# Designing a minibinder for Cas2

The target is the CRISPR-associated endonuclease Cas2 from Micromonosporaceae.

Target sequence: MQPSWWTVTFDLPDDRDRRQLTTLLRRHGVRVLYSVFTIHIGDAHLDRLLAASAERFTGGGHLLALPSCPDCETAGYGVPLEVLPEQGWAGW

Starting binder and first reference: QPLYFVGGELTEEVIDKFVKRMSDDAAIFFLSQLLHYAYRAGDKELVNMVLRVAEKNPLYKEKIDEVYKRLQQ

Here is the predicted structure of the unmutated complex.
Amino acid sequence: MQPSWWTVTFDLPDDRDRRQLTTLLRRHGVRVLYSVFTIHIGDAHLDRLLAASAERFTGGGHLLALPSCPDCETAGYGVPLEVLPEQGWAGW
Amino acid sequence: QPLYFVGGELTEEVIDKFVKRMSDDAAIFFLSQLLHYAYRAGDKELVNMVLRVAEKNPLYKEKIDEVYKRLQQ
């Protein structure tokens, strides 16, 4: 199975659930904006990761993962996503 | 490839909740990604949800209308 890019966002009210999911997603990609991650992962692996995460989350909420659009404009229009998170993360 | 959604149904109200907690840049990026997915999947209902959410903010409407026009070309 070939990995591909996914855009993941979530709105989880429980702080522990948010931290756990953030830790898992950071293994496969980067936070590109507040509450938005871009990850590189295979379909079957993503399905297992999300299913296992959902079973552990007791606080409810919403999670959306969709295949990333290679031609869509990004925040900042023309700024590479990898550059923005690296700069911002190092400074805070 | 289908999208993954956890937490019930993906409705206009849910999309609006995501957008409301985002910065303007994040919201435009998210709505653009979702619109592109919906259009390519042939999901007309989801396309319309995205467009209606974007219409609530003139900045989002401007950017998302631009994305939609490109998809139709």

All structures and binding changes here are computed predictions, not measurements.

## Tyrosine in place of Arg21, glutamate in place of Ser32

What do these binder changes do to predicted affinity?

Result: Nothing meaningful; the reference stays. Tyr21 loses arginine's salt bridge to target Asp11, while Glu32 gains a hydrogen bond to target Glu73's backbone. Loss and gain may cancel.

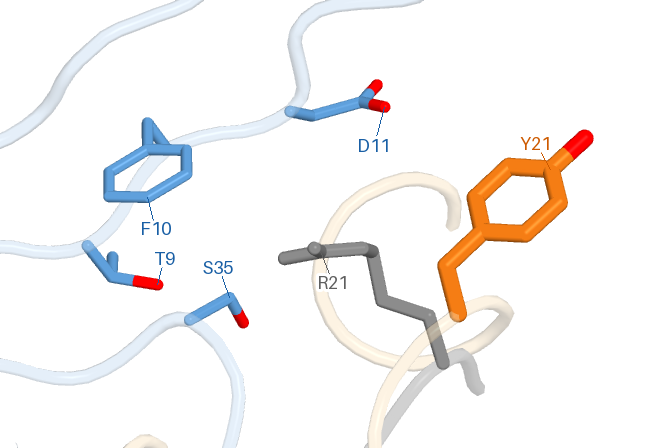
Tyrosine (orange) in place of Arg21 (gray), near target Asp11 (blue). Dashes in these pictures mark polar contacts in a single prediction; the description keeps to bonds found in a majority of the models.

## Isoleucine in place of Leu3, valine in place of Leu10, phenylalanine in place of Tyr37

Is the predicted effect on affinity positive, negative, or null?

Result: Strongly negative. All three keep their target neighbors, though binder Gln1 loses target Trp6 and Asp43. The contacts hardly explain so large a drop.

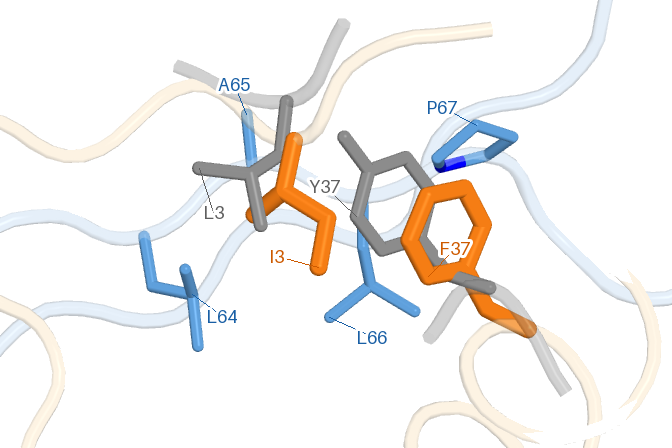
Ile3 and Phe37 near target Leu64, Leu66 and Pro67.

## Methionines in place of Gln1 and Leu3, lysine in place of Tyr37

Are these changes expected to increase affinity?

Result: No; a large decrease is expected. The original residues cover target Trp6, Leu64, Leu66 and Pro67, a nonpolar patch that may suit lysine poorly. The new complex is too uncertain to interpret.

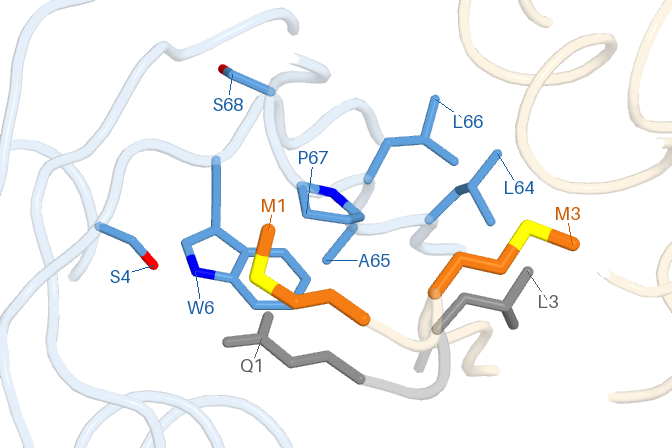
Met1 and Met3 near target Trp6, Leu64 and Leu66.

## Histidine in place of Pro2, glutamine in place of Arg21

What happens to predicted affinity?

Result: It rises, making this the reference. His2, like proline, only grazes the target. Gln21 trades the salt bridge with target Asp11 for a hydrogen bond to target Phe10's backbone, and binder Gln1 switches from target Asp43 to Ser4. Either change could be responsible.

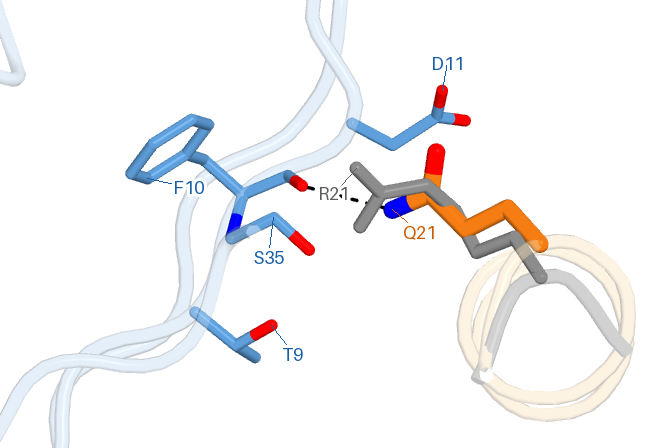
Glutamine in place of Arg21, near target Phe10 and Asp11.

## Isoleucine in place of Val6, leucine in place of Phe29, phenylalanine in place of Leu34

Is the modelled effect on affinity positive, negative, or null?

Result: Positive; all three carry forward. On the binder's strand, Ile6 adds target Leu50 and Leu63 to valine's Ala54 and Phe57. On its second helix, Phe34 reaches target Leu64 as well as Leu66. Fuller hydrophobic packing plausibly outweighs Leu29's loss of target Thr7, Val36 and Tyr77.

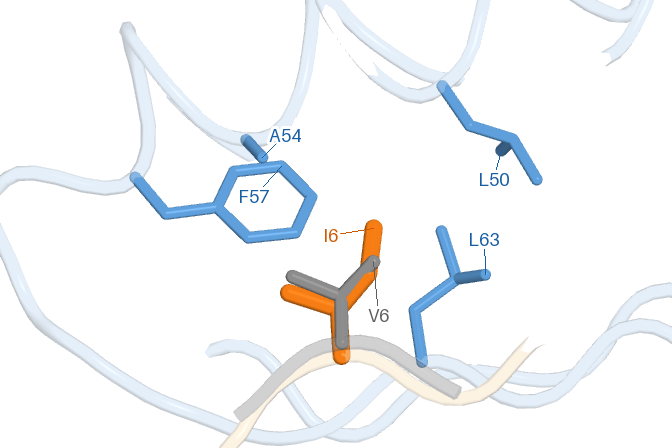
Isoleucine in place of Val6, among target Leu50, Ala54, Phe57 and Leu63.

## Histidine in place of Phe5, serine in place of Phe30

Should this pair increase predicted affinity?

Result: No; it falls sharply, with no reliable binding arrangement. In the reference, Phe5 covers target His62, Leu63 and Leu64, and Phe30 covers target Thr9, Leu64 and Leu66. Polar replacements probably leave this surface poorly buried.

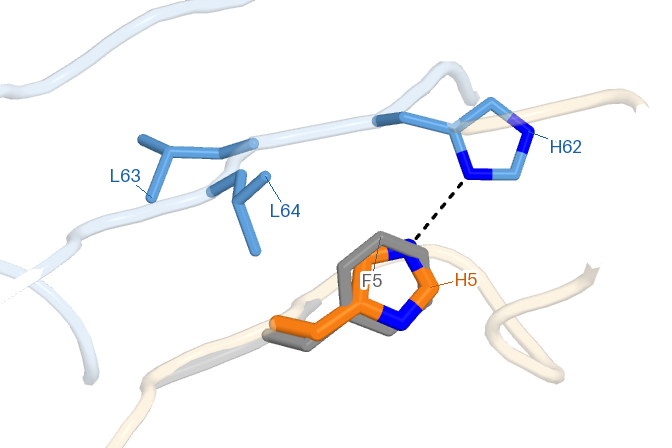
Histidine in place of Phe5, near target His62, Leu63 and Leu64.

## Phenylalanine in place of Gly7, isoleucine in place of His36

What do these changes do to computed affinity?

Result: They lower it, despite added contacts. Phe7 reaches target Leu12, Ala54 and Phe57, and Ile36 adds target Cys72 and Tyr77. However, binder Ile6 loses target Phe57, suggesting crowding, and binder Asp25 nears the like-charged target Glu82.

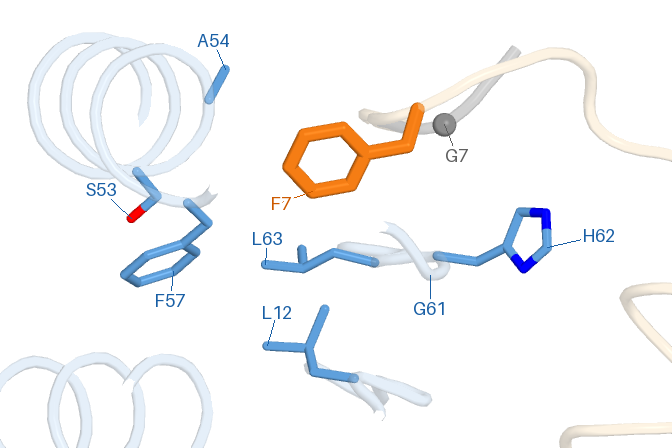
Phenylalanine in place of Gly7, near target Leu12, Ala54 and Phe57.

## Aspartate in place of Glu66

Is the predicted effect on affinity positive, negative, or null?

Result: Null; the reference stays. Neither acidic side chain, on the binder's fourth helix, steadily touches the target, so shortening it probably matters little.

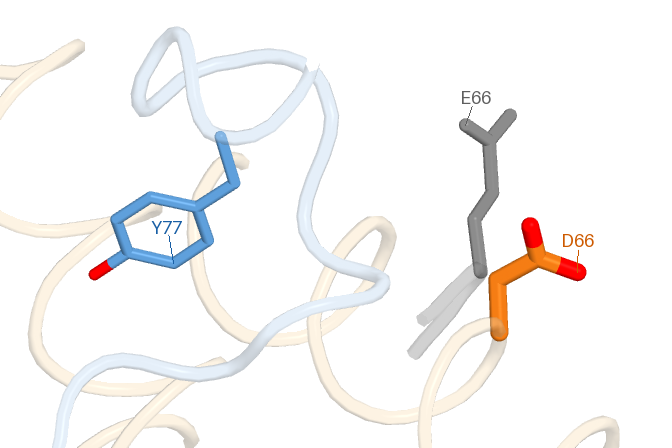
Aspartate in place of Glu66, with target Tyr77.

## Methionine in place of Ser23

Is this change expected to increase affinity?

Result: No; a decrease is expected. Neither residue in this binder loop makes lasting target contact. Binder Gln33 loses its hydrogen bond to target Thr7, but the cause remains unclear.

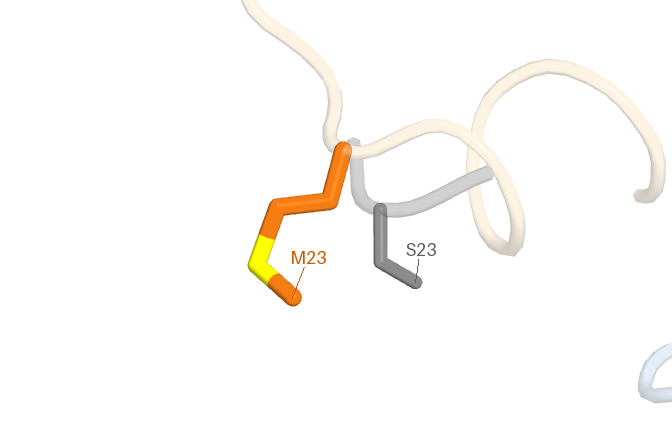
Methionine in place of Ser23, with no target residue close enough to draw.

## Histidine in place of Phe18, methionine in place of Lys63

How does predicted affinity respond?

Result: It drops steeply. Binder position 63 stays off the interface. On the first helix, His18 hydrogen-bonds to target Thr9 but gives up phenylalanine's contacts with target His62, Leu63 and Leu64, probably a poor trade.

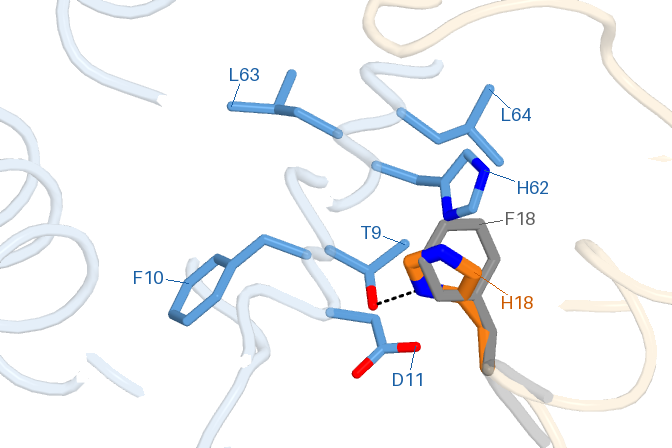
Histidine in place of Phe18, near target Thr9, His62 and Leu64.

## Leucine in place of His2, arginine in place of Phe5

Is the computed effect on affinity positive, negative, or null?

Result: Strongly negative. Leu2 settles against target Trp6, but Arg5, despite a backbone hydrogen bond to target Leu63, loses the ring's packing. A charged side chain seems ill suited here.

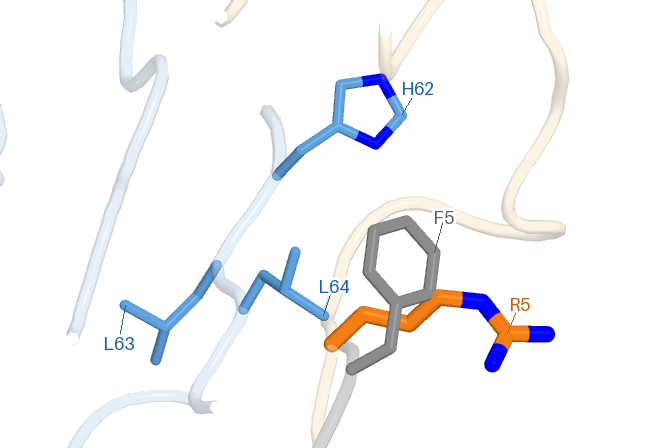
Arginine in place of Phe5, near target His62, Leu63 and Leu64.

## Valine in place of Ile6, asparagine in place of Gly7, arginine in place of Gln21

Are these changes expected to increase affinity?

Result: No; a large decrease is expected. Asn7 hydrogen-bonds to target Gly61 and His62, and Arg21 restores the bridge to target Asp11, but Val6 loses target Leu50. Lost packing or lost glycine flexibility may outweigh the polar gains.

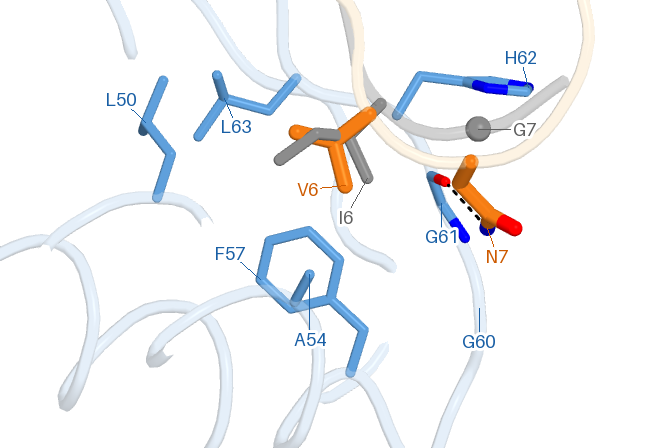
Val6 and Asn7 near target Leu50, Gly61 and His62.

## Leucine in place of Phe18

What does this change do to predicted affinity?

Result: It lowers it. Leucine keeps target Thr9, Phe10, Asp11 and Leu64 but misses His62 and Leu63. As histidine also suggests, spanning this surface seems to need phenylalanine's large nonpolar ring.

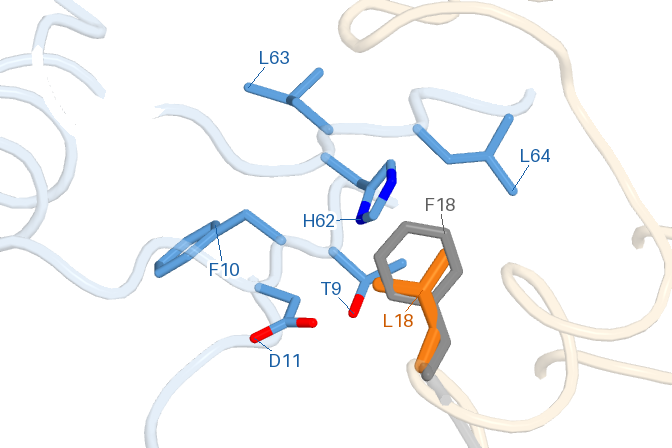
Leucine in place of Phe18, near target Thr9, His62 and Leu63.

## Arginine in place of both Gln21 and Lys63, alanine in place of Val67

Is the modelled effect on affinity positive, negative, or null?

Result: Negative. Arg21 again bridges to target Asp11, Arg63 only brushes target Tyr77, and position 67 stays clear of the target. These contacts do not explain the decline.

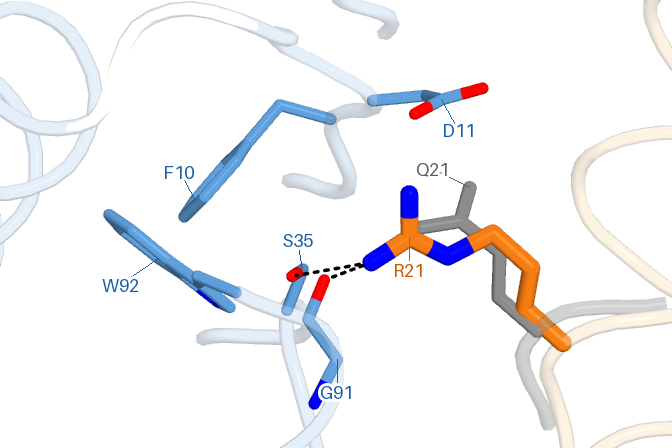
Arginine in place of Gln21, near target Asp11.

## Threonine in place of Ser32, glutamine in place of Arg40

Is this pair expected to increase affinity?

Result: No; no change is expected, and the reference stays. Thr32 gains a glancing contact with target Tyr77, while Gln40 loses faint ones with target Cys69 and Asp71. Both positions appear peripheral.

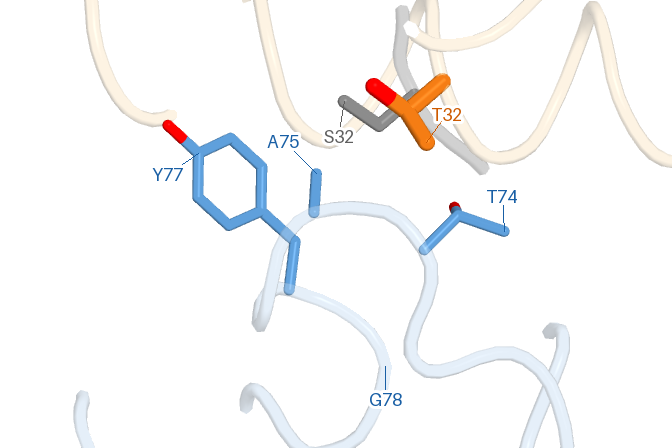
Threonine in place of Ser32, near target Tyr77.

## Lysine in place of Tyr4

What does this change do to predicted affinity?

Result: It raises it, and the design becomes the reference. Like tyrosine, lysine lies against target Trp6, Leu46, Asp47 and Leu50 and keeps the backbone bond to Ala65. Its positive tip adds salt bridges to target Asp43 and Asp47, the likely source of the gain.

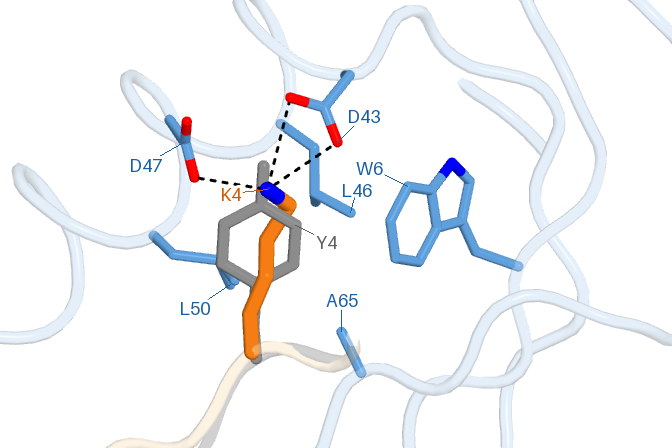
Lysine in place of Tyr4, near target Trp6, Asp43 and Asp47.

## Leucine in place of Phe5

Is the predicted effect on affinity positive, negative, or null?

Result: Negative. Leucine retains target Leu64 but loses His62 and Leu63. Being hydrophobic is apparently not enough without the ring's breadth.

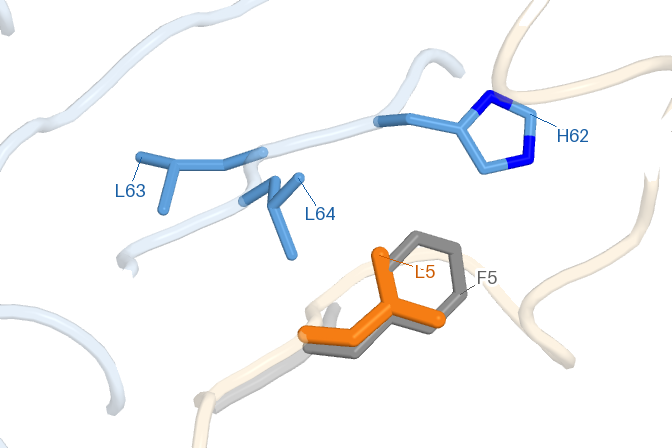
Leucine in place of Phe5, near target His62, Leu63 and Leu64.

## Tyrosine in place of Lys4, valine in place of Ile6, leucine in place of Phe34

Are these changes expected to increase affinity?

Result: No; a decrease is expected. Tyr4 forfeits the salt bridges, Val6 loses target Leu50 and Leu63, and Leu34 loses target Leu64. Their separate costs are unknown.

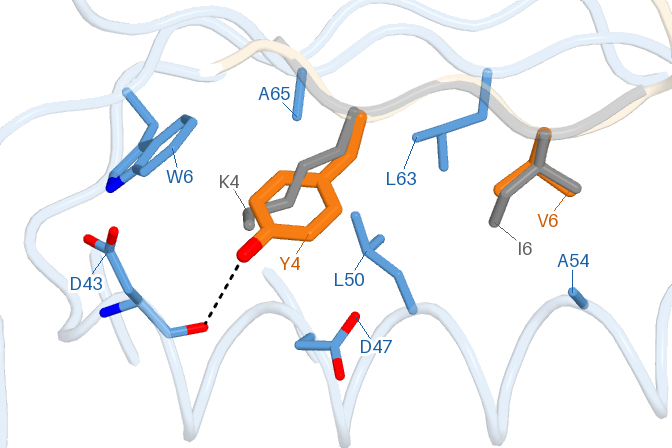
Tyr4 and Val6 near target Asp43, Asp47, Leu50 and Leu63.

## What this target wants

The best design carries His2, Lys4, Ile6, Gln21, Leu29 and Phe34. It has a confidently modelled interface and far higher predicted affinity than the start.

Final sequence: QHLKFIGGELTEEVIDKFVKQMSDDAAILFLSQFLHYAYRAGDKELVNMVLRVAEKNPLYKEKIDEVYKRLQQ

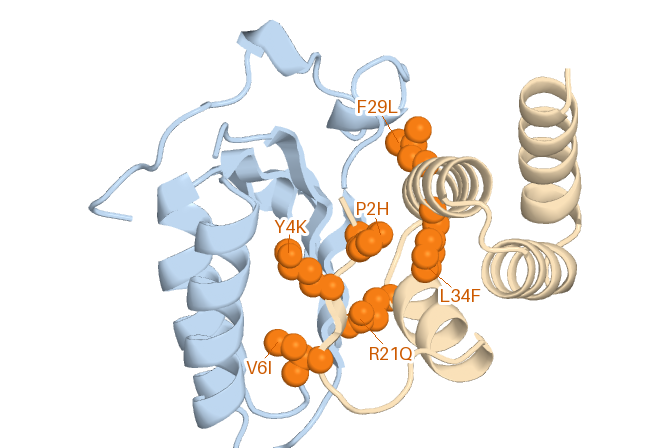
The final complex, with target pale blue, binder pale orange and changed side chains as orange spheres.

The predictions favor a binder strand paired with target Leu63 and Ala65. It carries lysine at 4 for the target's Asp43 and Asp47, phenylalanine at 5 over His62 to Leu64, and isoleucine at 6 against Leu50 and Phe57. Binder Phe18 spans from target Thr9 to Leu64, while binder Leu3, Phe30 and Phe34 cover more of the hydrophobic strand surface. Neutral glutamine serves at 21, although evidence for it, Ile6, Phe30 and Phe34 comes only from combined changes.

The predictions argue against smaller or polar substitutes for Phe5 and Phe18 and, less certainly, against replacing Gly7 or disturbing Leu3 and Tyr37. Extra polar bonds do not appear to repay lost hydrophobic packing.